Designing a nanobody against the sulfurtransferase GlpE

The target is thiosulfate sulfurtransferase GlpE from Psychromonas: MSTFKLIEIAETKQRLQSEEAILVDTRDQQSFAADHVKGAFNLNNDTLKEFVDAVEFETPVFVVCYHGNSSKGVAQYLAEQGYEDTYSVEGGMTLWRELFPVESEAKL

The starting nanobody, numbered sequentially like the target, is: EVQLVESGGRLVRTGGSLRLSCAASGDTRRILTVGWFRQAPGKEREVVAEISRSGGTTWHADFVKGRFTISRDNAKNTVYLQMNSLKPEDTAVYYCAAGKGGLGLRGWPHWGQGTQVTVSS

Structure prediction before any mutation:
Amino acid sequence: MSTFKLIEIAETKQRLQSEEAILVDTRDQQSFAADHVKGAFNLNNDTLKEFVDAVEFETPVFVVCYHGNSSKGVAQYLAEQGYEDTYSVEGGMTLWRELFPVESEAKL
Amino acid sequence: EVQLVESGGRLVRTGGSLRLSCAASGDTRRILTVGWFRQAPGKEREVVAEISRSGGTTWHADFVKGRFTISRDNAKNTVYLQMNSLKPEDTAVYYCAAGKGGLGLRGWPHWGQGTQVTVSS
């Protein structure tokens, strides 16, 4: 049974830039809309089917939450579903936004 | 196989408006995001805006914020780029692209043929 790995934010960003990989953000929709990494997928019970349908098991998956704690459970869940290269991102979005630029949603 | 077809590019005056369309067809199940890119003569291709398949998440490059708006019509399987307050610097070929998205170009395996936008002084 596959399990997840831990990864630091700087390495996550580098791999997202150089590989076909996906960042999963497990925070609530309001927090995601307020700030998030460009291209992140907001994963929840309503979007899980879309994720599994679109993202192949070979795709590296990096999971971020608020602080890096709950993302471990989600990363483990995805590994058990068959994702072969899954990571929990240490420090979560709280640390990510201190280190690198983030995006916010603007409604017109 | 995914097909993306852009339309709507034309000559417009500075300050004018234009709406580009990107119609998607084929097997789109692995598409999580659609984006607009542009390439001016002698410059590298750059991302302009992105929208998630669900339509709930959008992103716009700083150089177009407040002027361009990406949107989608799920019933028509079409993504739009509304371009207002156009400047000569916006002159470029505009491309629609689709895939998983992300921070680099490897997340964008599908590309349209492009549509020319020319903004005159």

All structures and binding outcomes here are computed predictions, not measurements.

1. Problem: What do the replacements G55S and R106K do to the starting binder? Solution: They are predicted to strengthen binding, and this candidate becomes the reference for further changes. In CDR3, Lys106 keeps arginine's packing against target Glu19 and Glu20 but loses target Ser18. Position 55 makes no lasting contact either way. Binder Arg53 loses its packing on target Glu50, while binder Ser54 gains a hydrogen bond there, which may explain the improvement.

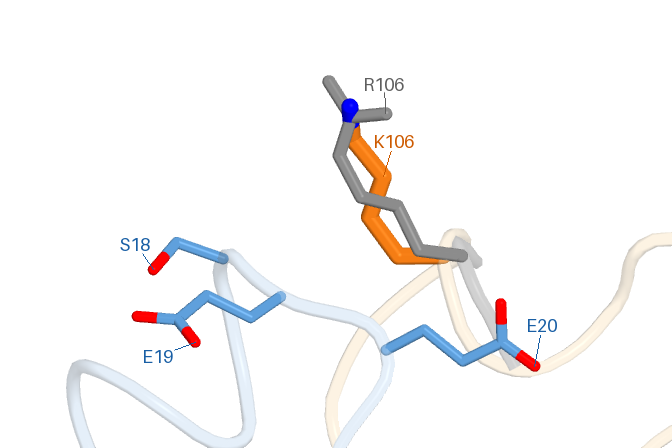
R106K beside target Ser18, Glu19 and Glu20, with the old side chain gray, the new one orange and target residues blue. Each close-up shows one of several predicted models, with close polar atoms joined by dashes; the text goes by what most predictions agree on, which may be fewer bonds.

2. Problem: How does a candidate with E50Y, S54H and G102W fare? Solution: It is expected to be a much weaker binder, and cannot be placed reliably on the target. In the reference, binder Glu50 and the Gly102 backbone both hold target Lys38, while binder Ser54 hydrogen-bonds to target Glu50. Losing a salt bridge or crowding these sites with rings could be responsible.

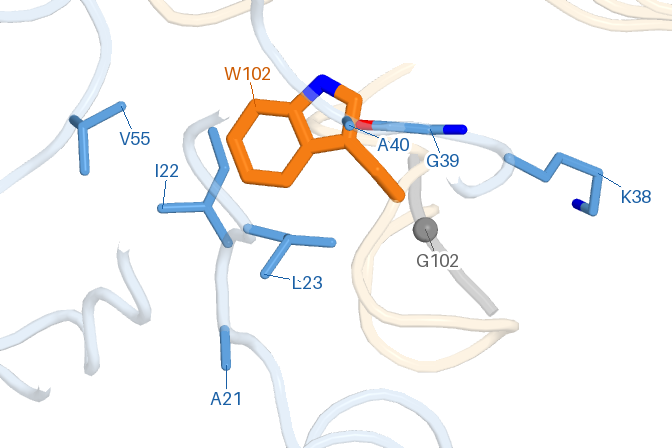
G102W overlaid on the reference pose, near target Lys38, Gly39 and Ala40.

3. Problem: What follows from L32D, G56L and W59L? Solution: Predicted binding is far weaker, with no dependable model of the complex. Binder Gly56 has no stable partner, but Leu32 rests against target Phe41, Glu50 and Ala54, and Trp59 against target Lys38 and Glu103. Putting a charge in one patch and shrinking the other plausibly spoils the packing.

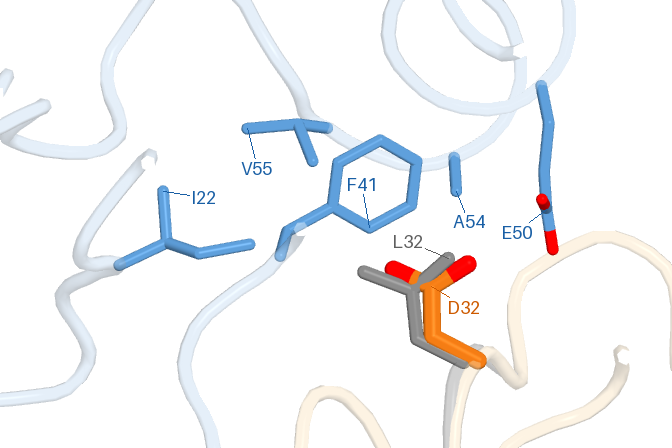
L32D overlaid on the reference pose, near target Phe41, Glu50 and Ala54.

4. Problem: Do R30K and G56Y shift the balance? Solution: Predicted binding is about the same, so the reference stays. In CDR1, Lys30 keeps contact with target Ala54 but lacks arginine's salt bridge to target Glu56. Binder Tyr56, like glycine, finds no regular partner. A salt bridge gained between binder Arg53 and target Glu50 may compensate.

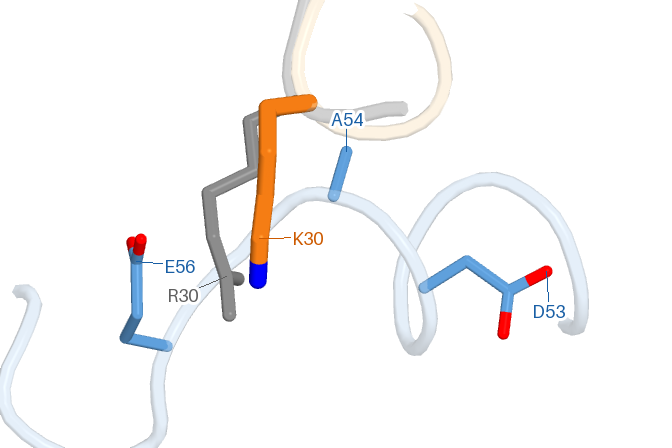
R30K beside target Asp53, Ala54 and Glu56.

5. Problem: What happens with R29Y, K100A and G102Y? Solution: The candidate is predicted to bind far worse, and its placement is uncertain. Binder Arg29 only grazes the target, whereas Lys100 pairs with target Glu20 and lies against Val55 and Thr59. Alanine lacks that charge and reach, and tyrosine may not fit where binder Gly102 approaches target Lys38.

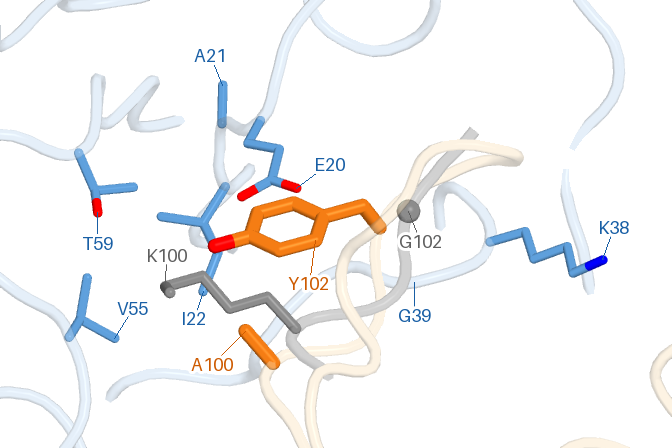
K100A and G102Y near target Glu20, Lys38, Val55 and Thr59.

6. Problem: What if R30K and G56Y come with W108F? Solution: The predicted effect is positive, and all three enter the reference. Binder Lys30 gives up arginine's salt bridge to target Glu56, and Tyr56 brushes target Glu105. Binder Arg53 gains packing and a salt bridge with target Glu50, and Ser55 meets target Phe32, although Gly102 loses its hydrogen bond. Comparison with candidate 4 points to W108F, but neither ring at 108 holds a target contact, so its effect is presumably indirect.

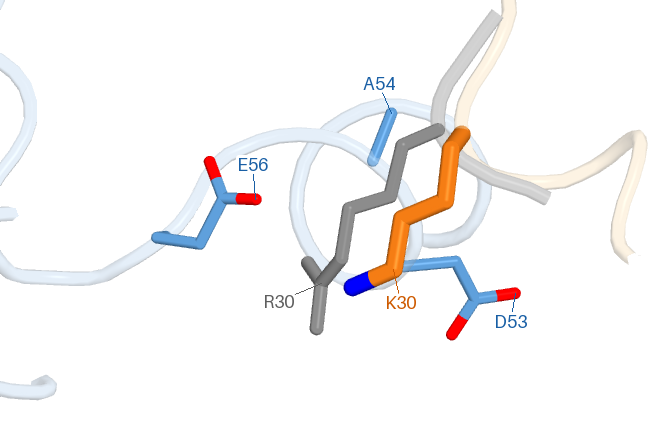
R30K with target Asp53, Ala54 and Glu56.

7. Problem: How do K30R and L103E affect this reference? Solution: They are predicted to weaken binding greatly. Binder Arg30 recovers the salt bridge to target Glu56. However, CDR3's Leu103 nestles among target Lys13, Leu16, Gln17, Val37 and Lys38, and glutamate only skims that site. Despite its lysines, the patch appears to prefer a hydrophobic partner.

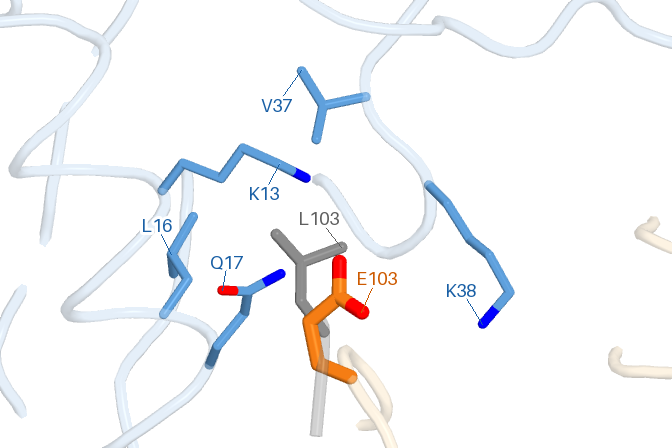
L103E among target Lys13, Leu16, Gln17, Val37 and Lys38.

8. Problem: What does K106T do alone? Solution: Predicted binding is weaker. Threonine contacts target Ser18 and Glu19, hydrogen-bonding to the latter's backbone, but gives up lysine's contact with target Glu20. CDR2 also loses packing on target Phe32 and His36. A long, positive side chain probably suits this acidic loop better.

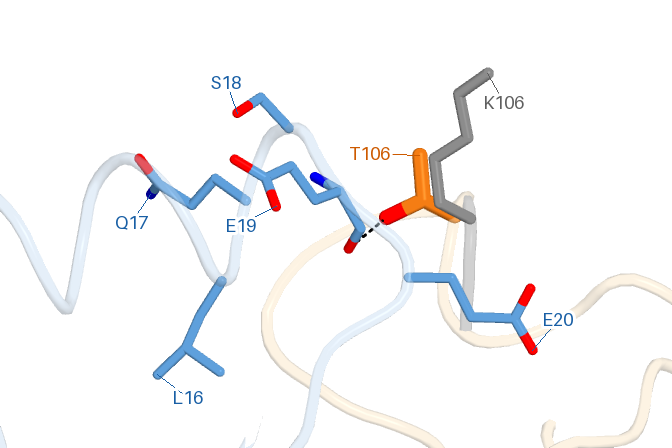
K106T beside target Ser18, Glu19 and Glu20.

9. Problem: Where does R53N leave the binder? Solution: Predicted binding is essentially unchanged, and the reference keeps Arg53. Arginine packs against target Glu50 and forms a salt bridge with it, while asparagine hardly reaches it. That bridge therefore seems dispensable, perhaps because pairing the charges barely repays the cost of removing their water.

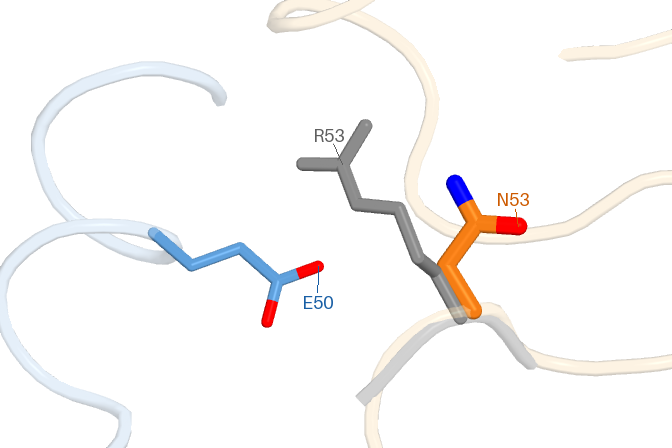
R53N beside target Glu50.

10. Problem: What comes of R53Y, S55D and L103V? Solution: The predicted effect is strongly negative. Binder Tyr53 loses the bridge to target Glu50, and Asp55 loses serine's hydrogen bond to target Asn42 and most of its contact with Phe32. Of leucine's target partners, Val103 retains only Gln17. Valine may be too short, though the three replacements cannot be separated.

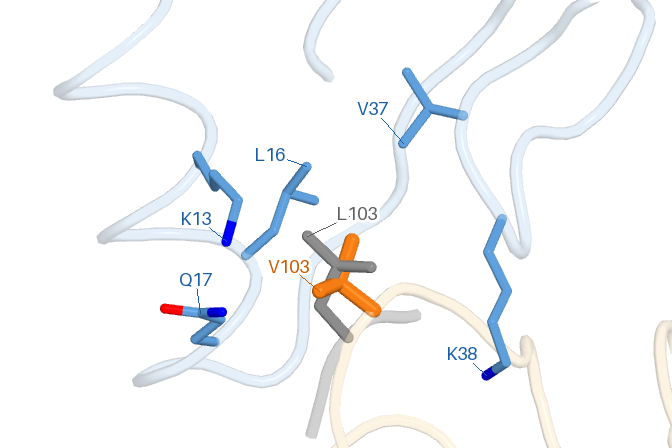
L103V among target Lys13, Leu16, Gln17, Val37 and Lys38.

11. Problem: How does CDR2 respond to S55P? Solution: The candidate is expected to be a stronger binder and becomes the reference. Proline stays against target Phe32 but loses serine's hydrogen bond to the backbone of target Asn42. Binder Ser54 now bonds to Asn42 instead, backbone to backbone. Proline's rigid ring may favor that loop shape, outweighing some packing lost elsewhere.

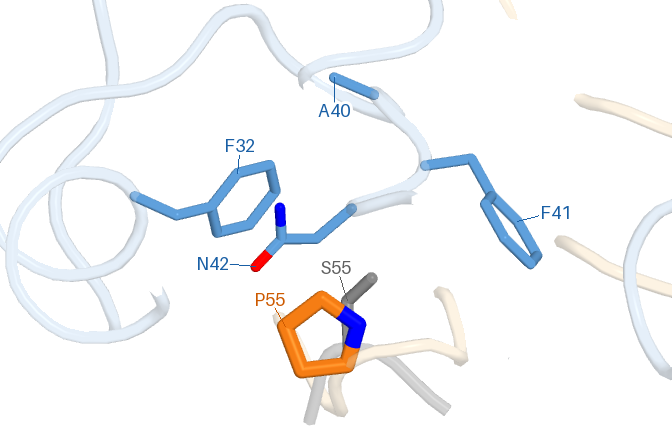
S55P near target Phe32, Phe41 and Asn42.

12. Problem: What is the effect of S54F, Y56R and G104E? Solution: Predicted binding is much weaker. Binder Phe54 trades serine's hydrogen bond to target Glu50 for packing, and Arg53 loses its hold on that glutamate. Position 56 remains peripheral. Binder Glu104 presses on target Gln17, which glycine only grazes, and Leu103 loses its backbone hydrogen bond to target Leu16, suggesting that CDR3 is disturbed.

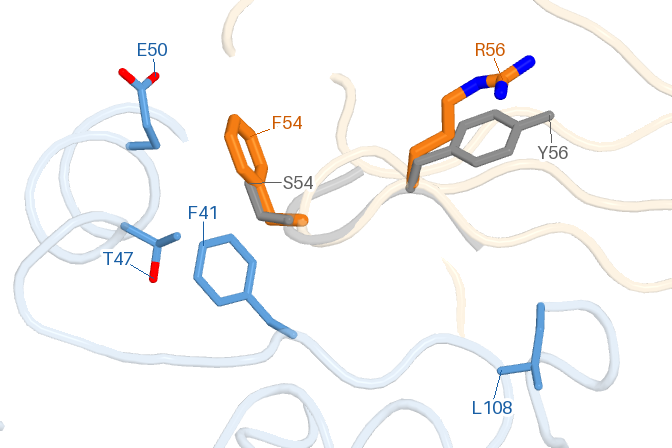
S54F and Y56R with target Phe41, Thr47, Glu50 and Leu108.

13. Problem: How do P55F and K100S compare with the reference? Solution: They are predicted to weaken binding sharply. Binder Phe55 leaves target Phe32 for Gln29, Asn42 and Thr47, and the backbone bond from binder Ser54 disappears. Binder Ser100 loses lysine's salt bridges to target Glu20 and Glu56, along with its packing on Val55 and Thr59. Either disruption could matter.

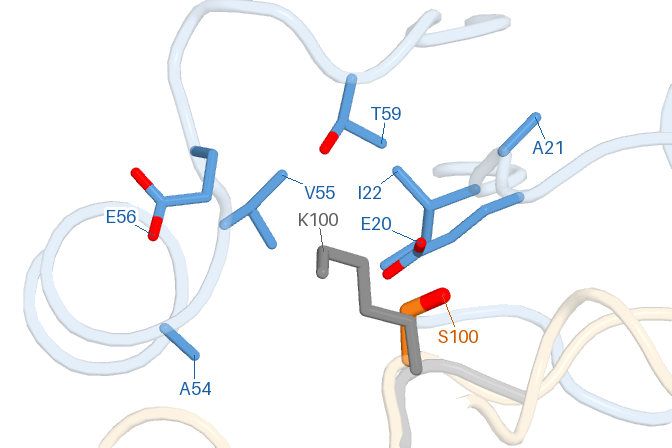
K100S near target Glu20, Val55, Glu56 and Thr59.

14. Problem: What should we expect from E50Q, T58I and G107F? Solution: This candidate is predicted to bind much worse, and no trustworthy arrangement emerges. Binder Thr58 and Gly107 have little or no target contact to lose, though added bulk could interfere. Glutamine removes the charge that binder Glu50 offers target Lys38, a possible cause shared with candidate 2.

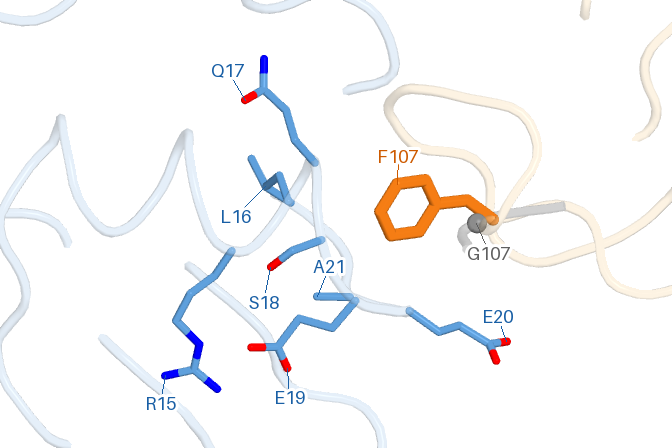
G107F beside the target stretch from Arg15 to Ala21.

15. Problem: What do R53H and L103N bring? Solution: The candidate is expected to be a far weaker binder. Binder His53 scarcely meets target Glu50, and Asn103 keeps only glancing contact with leucine's patch. Binder Lys30 and Ser54 also lose bonds. Since candidate 9 tolerates losing Arg53, the polar residue at 103 is the likelier cause.

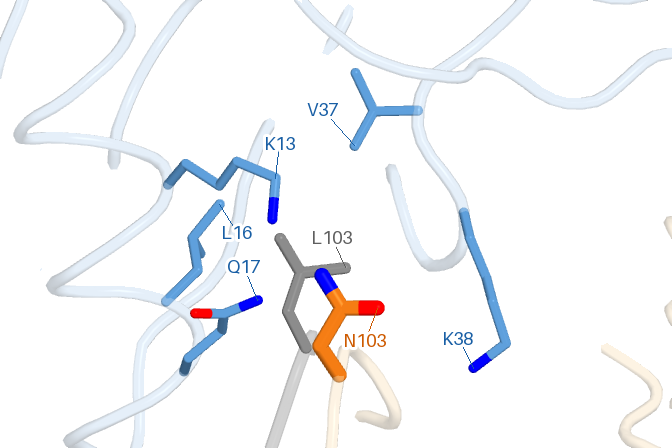
L103N among target Lys13, Leu16, Gln17, Val37 and Lys38.

16. Problem: How do K30R, S52G and S54F play out? Solution: The predicted effect is roughly neutral, and none is kept. Binder Arg30 preserves the bridge to target Glu56 and adds packing, while Gly52 loses only a faint contact. Binder Phe54 lies against target Phe41 and Glu50 and retains the backbone bond to Asn42. The added packing may offset the bonds to target Glu50 lost at binder positions 53 and 54.

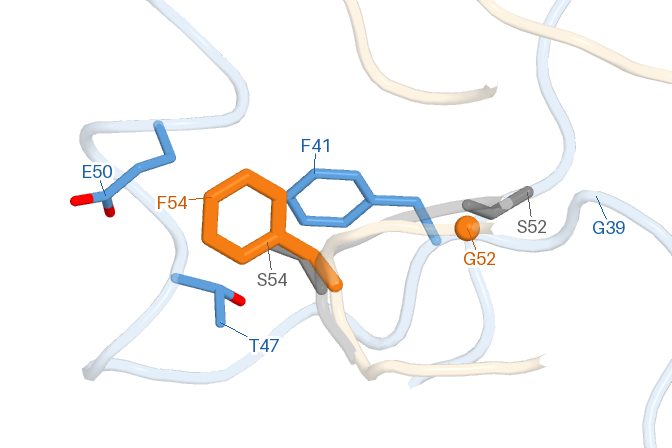
S54F and S52G near target Gly39, Phe41, Thr47 and Glu50.

17. Problem: What results from Y56T, G104D and G107K? Solution: Predicted binding is far weaker. Position 56 stays marginal, binder Asp104 settles against target Gln17, and Lys107 hydrogen-bonds to the backbone of target Ala21. Yet binder Leu103 loses its backbone bond, and Lys106 its packing on target Ser18 and Glu19. As in candidate 12, an acid replacing Gly104 may distort the loop.

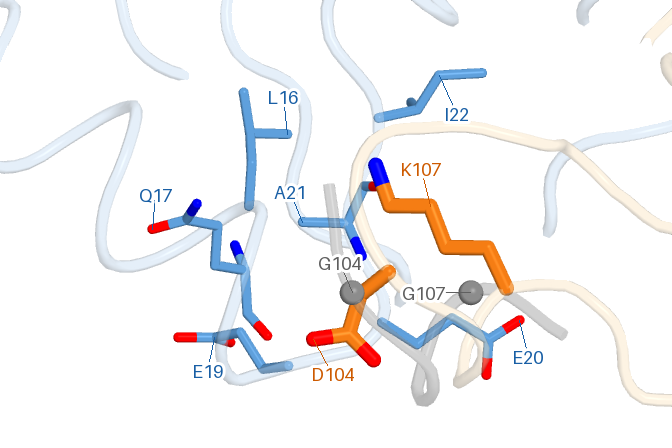
G107K and G104D near target Leu16, Gln17, Glu19 and Ala21.

18. Problem: What does K100M change? Solution: The candidate is predicted to bind about equally well, so Lys100 stays. Methionine forfeits the salt bridges to target Glu20 and Glu56 but packs along Glu20, Ala21, Ile22, Val55 and Thr59. Binder Leu103 again loses its backbone bond, so that loss alone need not be costly. Packing can apparently stand in for charge at position 100.

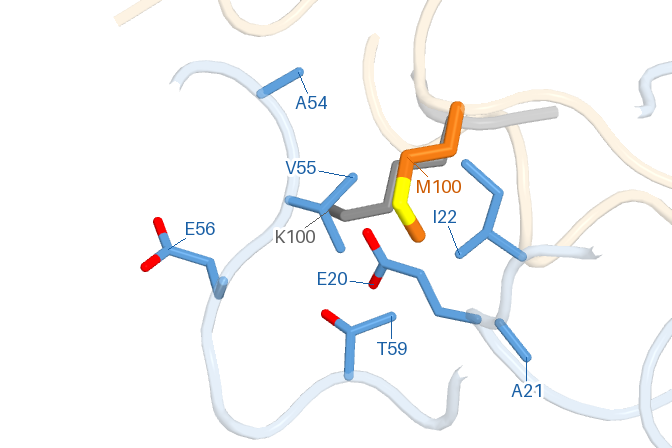
K100M among target Glu20, Ala21, Ile22, Val55 and Thr59.

The best design is candidate 11, which carries R30K, G55P, G56Y, R106K and W108F and is predicted to bind far better than the start: EVQLVESGGRLVRTGGSLRLSCAASGDTRKILTVGWFRQAPGKEREVVAEISRSPYTTWHADFVKGRFTISRDNAKNTVYLQMNSLKPEDTAVYYCAAGKGGLGLKGFPHWGQGTQVTVSS

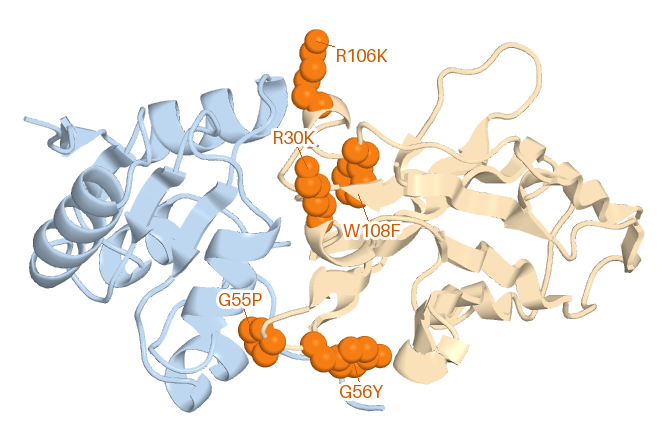
The final complex, with the target pale blue, the binder pale orange and side chains that differ from the start as orange spheres.

What, then, does GlpE want from a binder? In CDR3, the predictions favor leucine at 103 against target Leu16 and Val37, a long side chain at 100 reaching target Val55 and Thr59, and lysine over threonine at 106. In CDR2, they favor Pro55 against target Phe32, with the neighboring backbone bonded to target Asn42. They also support Phe108, while positions 30, 53 and 54 tolerate some variation.

Less certainly, because the evidence comes from combined replacements, they favor keeping binder Leu32 on target Phe41, and binder Glu50 and Trp59 on target Lys38. With the same caution, they argue against shorter or polar residues at 103, small ones at 100, bulky rings at 102 and acids at 104.